# A two-helix minibinder on the F27 loop of a putative pre-16S rRNA nuclease

## The starting interface

The target is the putative pre-16S rRNA nuclease from Cyanobacteriota, shown here as a sequence that may be one domain of the protein. The binder is a minibinder of 69 residues.

Target sequence: MERISVLALDVGTKRIGVAGCDGLGLFATGLTTIKRTSFVRDIEQLQHLVKERQATQLLVGLPYTTTGELSKQARQIQKFAQKVGAALQLPVEYIDERLTSVEAEERMIAQNLSPSRQKATVDRIAAAIILQQWLDERRRSLERAKADI

Starting binder sequence: PSLEELRAHFIELVRKEGPKADEPLDQELWLMNLKRQLQKLAYIIGEENAERLYEELEAIFREVVAAAQ

This is the structural model for those sequences.
């Protein structure tokens, strides 16, 4: 079985939530939250994670509007992610994150925690949810392909 | 994958990644997600085995986290 390593990013204006996965692509976990300062500093931190995790792909969430259109924020995230992918020399895939921030907040509320007071934690959870959704879809696709063979 | 292959994989994962979850909130969310993912694997290993595996992994996780502090 080919091993995988994906880093998922939940890009905000002030912070980047980062998540990674296990080598079999079964389990996503929050790794860290990067406080954004400058592009060069942000890339240095991301490059360290890429090397440590031996990541081969980036996954970036895009916040669509409630009508399913790309928001101004989503377009800014795409522009940032393209620069990041070029700088890290990694392909970037995008995933719809309209519901992931809501789910992250719901998980924190279920644990009697305030999402507004622990924003870095929300970012890491959102990144992990994004990655876990992607992993689950990947696994289902592989199972369908195996059944067809 | 077999129950034993998944068990070995997840034990290694817990021992490697567990110490990195140093915030109490991250620890509980890590375990919640672990439970969810094992429940999704119940179609392979059975619901009883998934539940027992979660209990084993939770115990190892809490031991590893405590040792790291």
């Amino acid at each position: 079985m080919e091993r995988i390593s994906v880093l998922a990013l939940d890009v905000g204006t002030k912070r980047i939530g980062v998540a990674g996965c296990d080598g079999l692509g079964l389990f996503a976990t929050g790794l860290t939250t990067i406080k954004r300062t400058s592009f060069v500093r942000d890339i240095e931190q991301l490059q360290h994670l890429v090397k440590e995790r031996q990541a081969t792909q980036l996954l970036v969430g895009l916040p669509y509007t409630t009508t399913g259109e790309l928001s101004k924020q989503a377009r800014q995230i795409q522009k940032f992610a393209q620069k990041v992918g070029a700088a890290l020399q990694l392909p970037v895939e995008y995933i719809d994150e309209r519901l992931t921030s809501v789910e992250a907040e719901e998980r924190m509320i279920a644990q009697n925690l305030s999402p507004s007071r622990q924003k870095a934690t929300v970012d890491r959870i959102a990144a992990a949810i994004i990655l876990q959704q992607w992993l689950d879809e990947r696994r289902r696709s592989l199972e369908r392909a195996k059944a067809d063979i | 994958p077999s129950l034993e292959e998944l068990r070995a994989h997840f034990i290694e994962l817990v021992r490697k990644e567990g110490p990195k979850a140093d915030e109490p909130l991250d620890q509980e969310l890590w375990l919640m997600n672990l439970k969810r993912q094992l429940q999704k694997l119940a179609y392979i290993i059975g619901e009883e085995n998934a539940e027992r595996l979660y209990e084993e992994l939770e115990a190892i996780f809490r031991e590893v986290v405590a040792a790291a502090q």

Two binder helices make the contacts. The first lies against the target loop around D22, L24, L26 and F27: binder H9 hydrogen-bonds to D22 and packs against D22 and L24, F10 packs against L26, and L13 covers D22 and F27. Further along, E17 forms a salt bridge with target R53, while K20 sits near the same arginine with a like charge.

The second helix crosses F27 and continues over the target's helices. W30, N33, L34 and Q37 all touch F27, L25 and L29 meet a more hydrophobic patch that includes T121 and I125, and charged residues line the flanks: D26 pairs with R124, R36 with E103, and K40 with D136. Y43 hydrogen-bonds to E143.

Everything reported below, structures and outcomes alike, is computed; a change in binding is a forecast, not a laboratory measurement. Each step mutates the working design, meaning the best design reached so far.

## The two helices over the F27 loop

The first step combines H9W/L13Y on helix 1. Judged against the working design, the variant's predicted hold on the target is looser, so neither mutation is kept. H9 had supplied a hydrogen bond to D22 as well as packing, and L13 a compact hydrophobic contact with F27. The model does not settle on a placement for the variant, so its new contacts cannot be read. A plausible reading is that two bulky aromatic rings suit this small, partly polar loop less well.

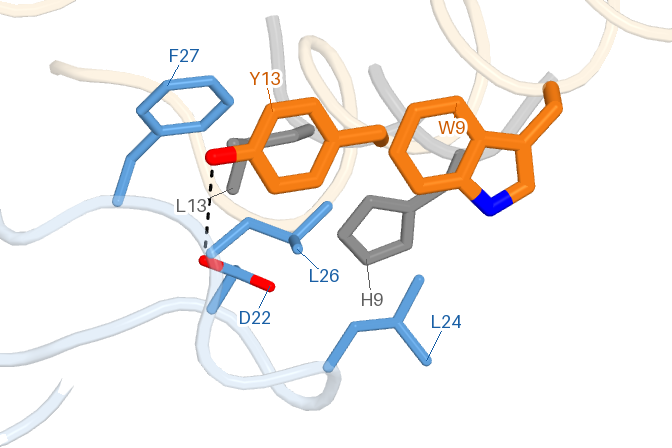
Close-up of H9W/L13Y with target residues D22, L24, L26 and F27; the old side chains are gray, the new ones orange and the target's residues blue. Here and below, any dashes link polar atoms that lie close in one sampled model; the discussion ignores those that don't recur across predictions.

The next step moves to helix 2 with L34V/R36Y. When this pair goes into the binder, predicted affinity for the target falls, and the working design stands. L34 had packed against F27, and R36 had paired with E103 while lying close to the like-charged R107. Tyrosine cannot replace the charge of arginine, which may contribute to the loss, but the variant has no reliable pose and the two mutations are not separated.

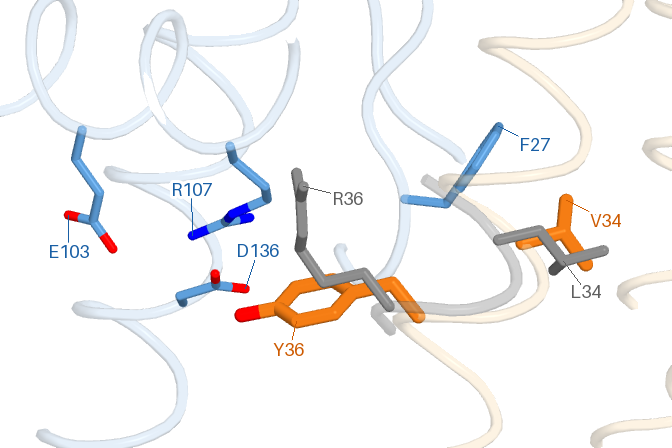
Close-up of L34V/R36Y with target residues F27, E103, R107 and D136.

L34H then tests position 34 alone. The affinity predicted for this variant trails that of the working design, and leucine stays. L34 rests on the aromatic ring of F27; histidine is more polar, and probably a weaker partner for that hydrophobic surface. Its placement is again uncertain, so this rests on chemistry rather than on observed contacts.

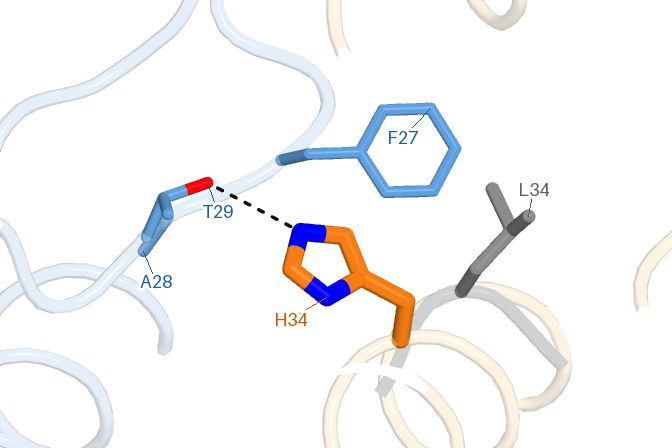
Close-up of L34H with target residues F27, A28 and T29.

Back on helix 1, the step F10Y/L13W shows poorer predicted binding and is not carried forward. F10 had packed on L26, and L13 on D22 and F27. Tyrosine adds a polar hydroxyl where the neighbor is a leucine, and tryptophan adds considerable bulk; either could disturb the fit. Without a dependable pose, the share of each remains open.

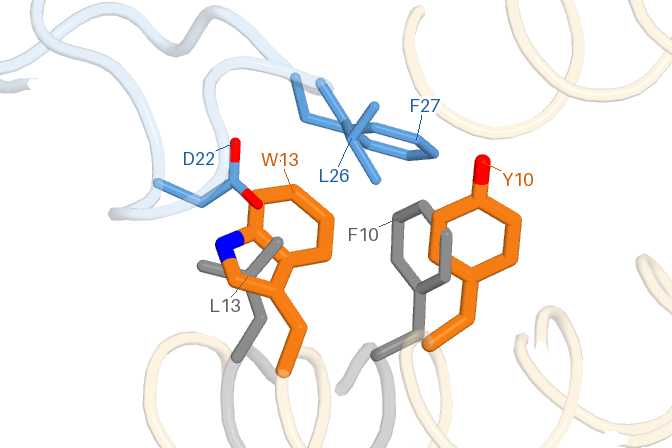
Close-up of F10Y/L13W with target residues D22, L26 and F27.

## The polar edge of the second helix

Q37K/Y43Q comes next. Basically, the pair pushes predicted binding downward, and the working design is unchanged. Q37 had both packed against F27 and Q132 and hydrogen-bonded to Q132, while Y43 had hydrogen-bonded to E143. A lysine at 37 brings a positive charge to a place whose partners are an aromatic ring and a neutral amide, which is probably a poorer match. The model gives no trustworthy position for either new side chain.

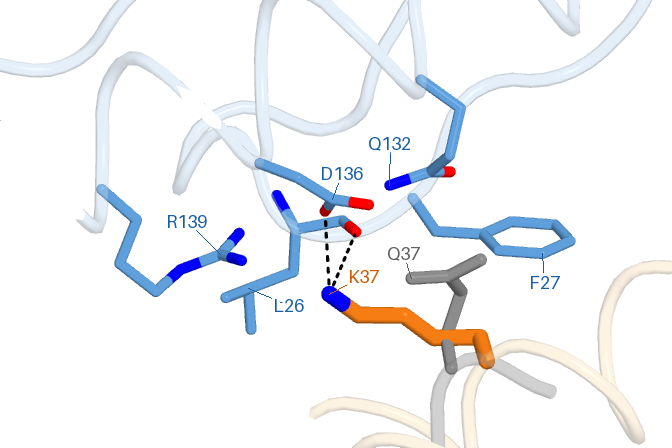
Close-up of Q37K with target residues L26, F27, Q132, D136 and R139.

The same lysine returns in M32N/Q37K. With these mutations, the modelled association with the target seems to deteriorate, and both are dropped. M32 had packed against Q111, and asparagine is shorter and more polar. Q37K has now accompanied two losses with different partners, which makes it a suspect, though not a proven cause; here too the variant's pose is unresolved.

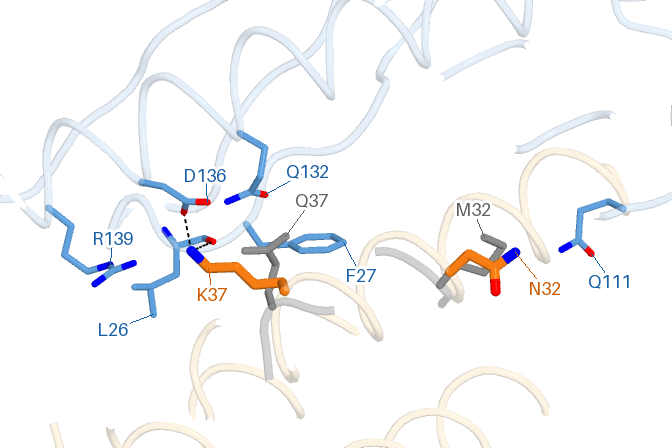
Close-up of M32N/Q37K with target residues L26, F27, Q111, Q132, D136 and R139.

K20V/Y43I changes one residue on each helix. Judged against the working design, the variant's predicted hold is neither firmer nor looser, so the original residues remain. V20 packs on target L31 and removes the like charge near R53. On the other side of the ledger, I43 makes no lasting contact, so the hydrogen bond to E143 is gone; L13 no longer packs on D22, and K40 now lies near the like-charged R139. These gains and losses may simply offset one another.

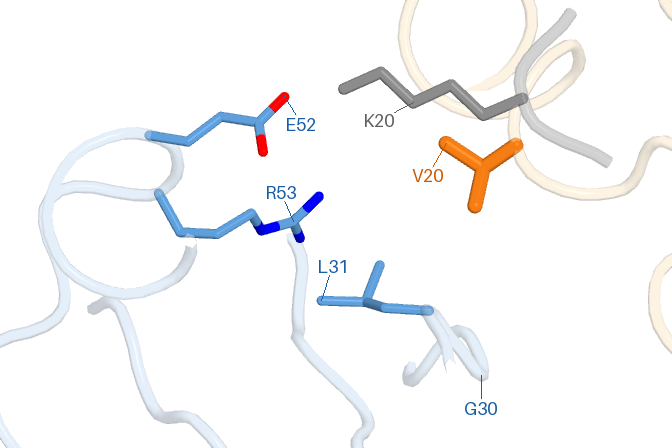
Close-up of K20V with target residues G30, L31, E52 and R53.

## From the R53 edge to the I125 face

E17D/L29H pairs a conservative change on helix 1 with a polar one on helix 2. When both go into the binder, predicted affinity rises by a large margin, and the two mutations become part of the working design. D17 keeps the salt bridge with R53. H29 keeps its packing on I125 but gives up the contact that L29 made with R107. Nearby, W30 now packs on T29 and N33 on Q132, and K20 no longer crowds R53; in exchange, L13 loses D22 and N33 loses its hydrogen bond to the backbone of A28. Histidine may suit this mixed polar and hydrophobic surface better than leucine, but the contacts do not account for so large a gain, nor show which mutation drives it.

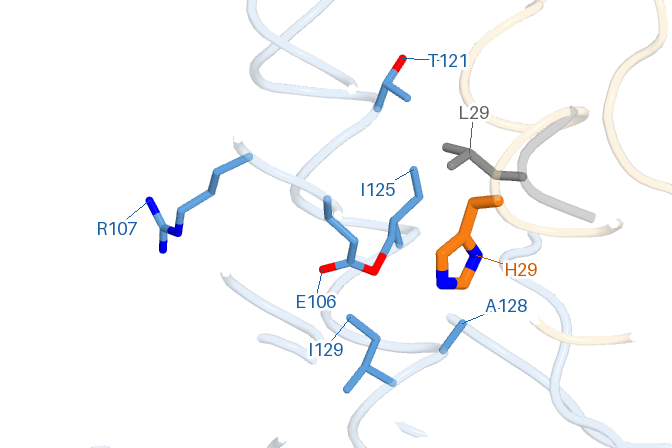
Close-up of L29H with target residues E106, R107, T121, I125, A128 and I129.

H9W is tried again, this time as H9W/N33L. The affinity predicted for the variant falls far below that of the working design, which therefore stays. H9 had held D22 and L24, and N33 had packed on F27 and Q132 with a hydrogen bond to Q132. Neither replacement can be placed with confidence. Leucine cannot form the side-chain hydrogen bond that N33 made, which is a likely part of the cost, but the pair leaves the blame undivided.

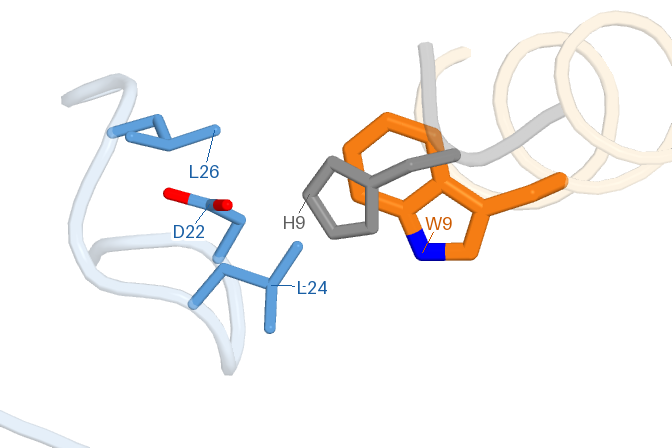
Close-up of H9W, laid onto the earlier design's pose, with target residues D22, L24 and L26.

L6Y, near the start of helix 1, shows much poorer predicted binding and is rejected. L6 only grazes target L26, so the lost contact is too small to explain the size of the drop. The larger, more polar tyrosine may disturb its surroundings, but the variant's pose is too uncertain to show how.

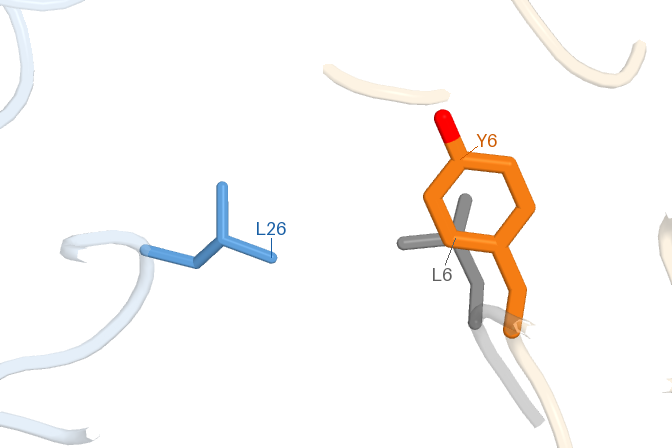
Close-up of L6Y, laid onto the earlier design's pose, with target residue L26.

## The hydrophobic contacts on F27

L34M/Y43E returns to two familiar positions. Basically, the pair pushes predicted binding nowhere, and the working design is retained. M34 still packs on F27, as L34 did, and L13 regains its contact with D22. E43 finds no stable partner, so Y43's hydrogen bond to E143 is lost. Methionine is, like leucine, a sizeable hydrophobic side chain, which probably lets it serve at 34.

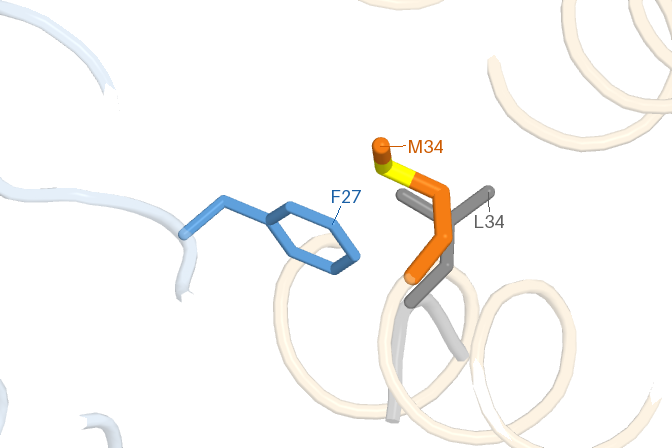
Close-up of L34M with target residue F27.

W30F stands alone. With this mutation, the modelled association with the target seems to improve, clearly though not dramatically, and F30 is carried forward. W30 had packed on F27 and T29 and hydrogen-bonded to T29. F30 retains both packing contacts without the hydrogen bond. The smaller aromatic ring apparently fits here at least as well, and the hydrogen bond seems dispensable.

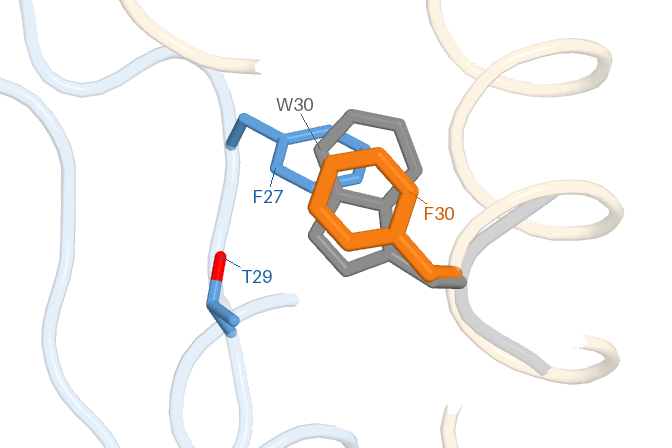
Close-up of W30F with target residues F27 and T29.

L34V now appears by itself. Judged against the working design, the variant's predicted hold on the target is far looser, and leucine remains. V34 still packs on F27, and N33 even gains a hydrogen bond to the backbone of A28, so the list of contacts does not explain the loss. Valine is smaller than leucine and may fill the space beside F27 less completely.

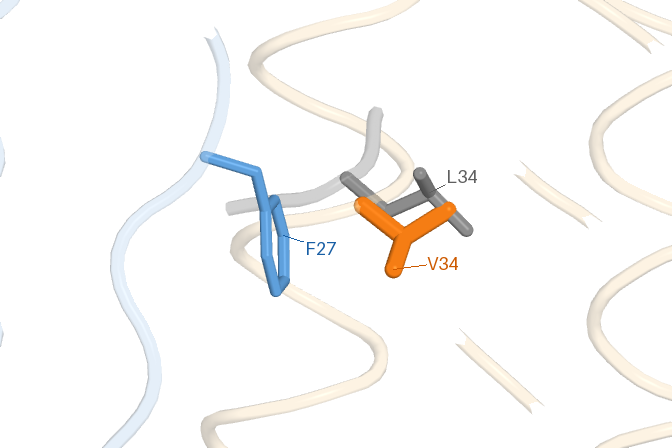
Close-up of L34V with target residue F27.

## The binder's N-terminus and the polar track beside F27

P1M/L3F alters the beginning of the binder. When the pair goes in, predicted affinity for the target rises plainly, and both mutations join the working design. P1 had no lasting contact, whereas M1 packs on L24, a hydrophobic match that may help. F3, like L3 before it, touches nothing steadily on the target, and L25 loses its packing on L113. Whether F3 contributes in some other way cannot be told from this pair.

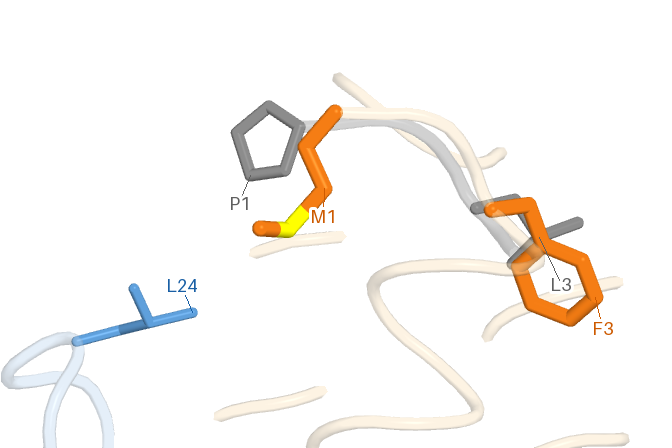
Close-up of P1M/L3F with target residue L24.

N33V/R36Y tests two polar positions of helix 2. The affinity predicted for this variant lies far below that of the working design, and both original residues are kept. V33 preserves the packing on F27 and Q132 but not the hydrogen bond to Q132. Y36 merely brushes D136, leaving E103 without its salt bridge. Q37 also loses F27, while L25 recovers L113. The loss of two polar interactions is a reasonable explanation, though their separate weights are unknown.

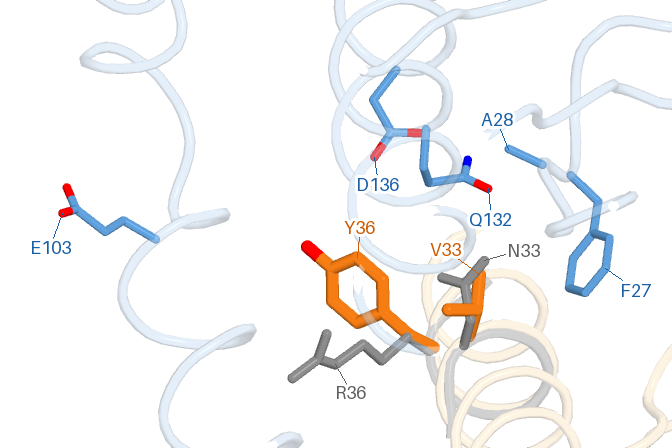
Close-up of N33V/R36Y with target residues F27, A28, E103, Q132 and D136.

## The helical surface around R107 and R124

E28D shortens an acidic side chain by one carbon. The variant shows unchanged predicted binding, so the working design keeps E28. That glutamate packs on R107 and hydrogen-bonds to Q111; D28 retains only a light touch on Q111. The shorter side chain probably reaches less far, yet the forecast suggests that these contacts add little.

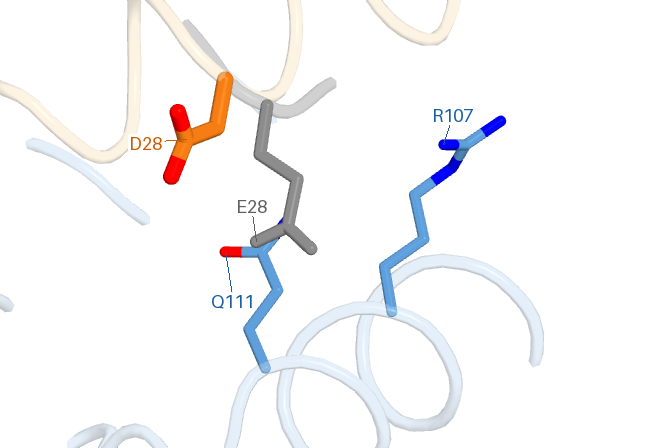
Close-up of E28D with target residues R107 and Q111.

D26W/M32H makes a more drastic change. Basically, it pushes predicted binding far downward, and neither mutation is adopted. D26 had formed a salt bridge with R124. W26 instead packs on T29, G30 and I125, while H32 loses the faint contacts M32 had with E103 and R107, and K20 gives up L31. The new packing apparently does not repay the lost charge pair, although M32H may share responsibility.

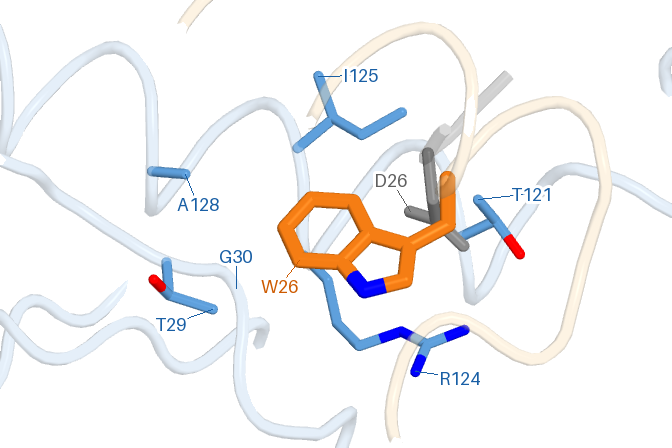
Close-up of D26W with target residues T29, G30, T121, R124, I125 and A128.

E23L/E28D revisits position 28 beside a new change in the loop between the helices. With both in place, the modelled association with the target seems to hold, and the working design is left as it was. E23 had only skimmed R117, T121 and R124; L23 packs on R117. D28 has no lasting contact this time. The added packing and the lost contacts may balance, or both may matter little.

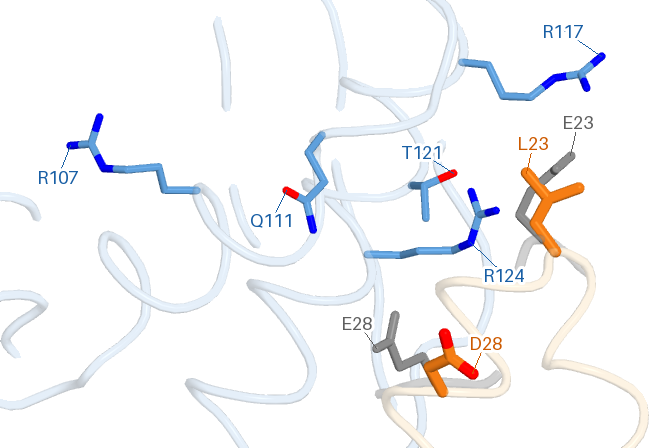
Close-up of E23L/E28D with target residues R107, Q111, R117, T121 and R124.

## The final interface

The overall best design is the one reached with P1M/L3F, which also carries E17D/L29H and W30F. Its predicted binding is far better than that of the starting design, and the model is confident in its interface.

Final binder sequence: MSFEELRAHFIELVRKDGPKADEPLDQEHFLMNLKRQLQKLAYIIGEENAERLYEELEAIFREVVAAAQ

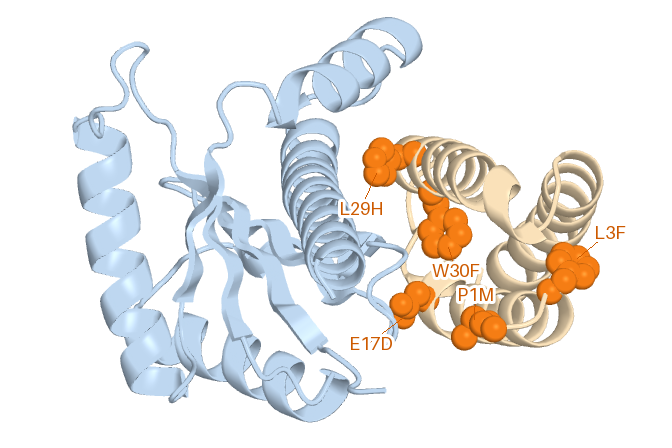
The whole final complex, with the target pale blue, the binder pale orange and the side chains that differ from the start as orange spheres.

## What this target wants from a binder

The predictions favor a binder that surrounds F27 with well-sized hydrophobic groups and keeps its polar partners around them. Position 34 gives the clearest lesson: leucine serves well and methionine appears tolerated, whereas histidine and valine are each predicted to weaken binding on their own. At position 30, phenylalanine is preferred to tryptophan, with packing on F27 and T29 retained.

On helix 1, the safest choices are H9 for D22 and L24, F10 for L26, and L13 for D22 and F27. Larger or more polar aromatic replacements there accompany losses, always in combination. L6 is best left alone, though its faint contact does not say why. A hydrophobic residue at position 1 can reach L24, and M1 belongs to a favorable pair.

The polar positions need matching partners. N33 and Q37 suit the neighborhood of F27 and Q132, and the predictions advise against hydrophobic residues at 33 and lysine at 37. An acid at 17 answers R53, D26 answers R124, and R36 answers E103; exchanging D26 or R36 for an aromatic residue coincides with weaker predicted binding, although never in isolation. H29, which packs on I125 and I129 in the final design, arrived with D17 in the most favorable pair.

Other positions look more forgiving. Shortening E28 costs nothing in the forecast, and losing Y43's hydrogen bond to E143 is tolerated in two combinations. Effort is therefore better spent on the fit around F27 and its polar flanks than on adding contacts at the edges.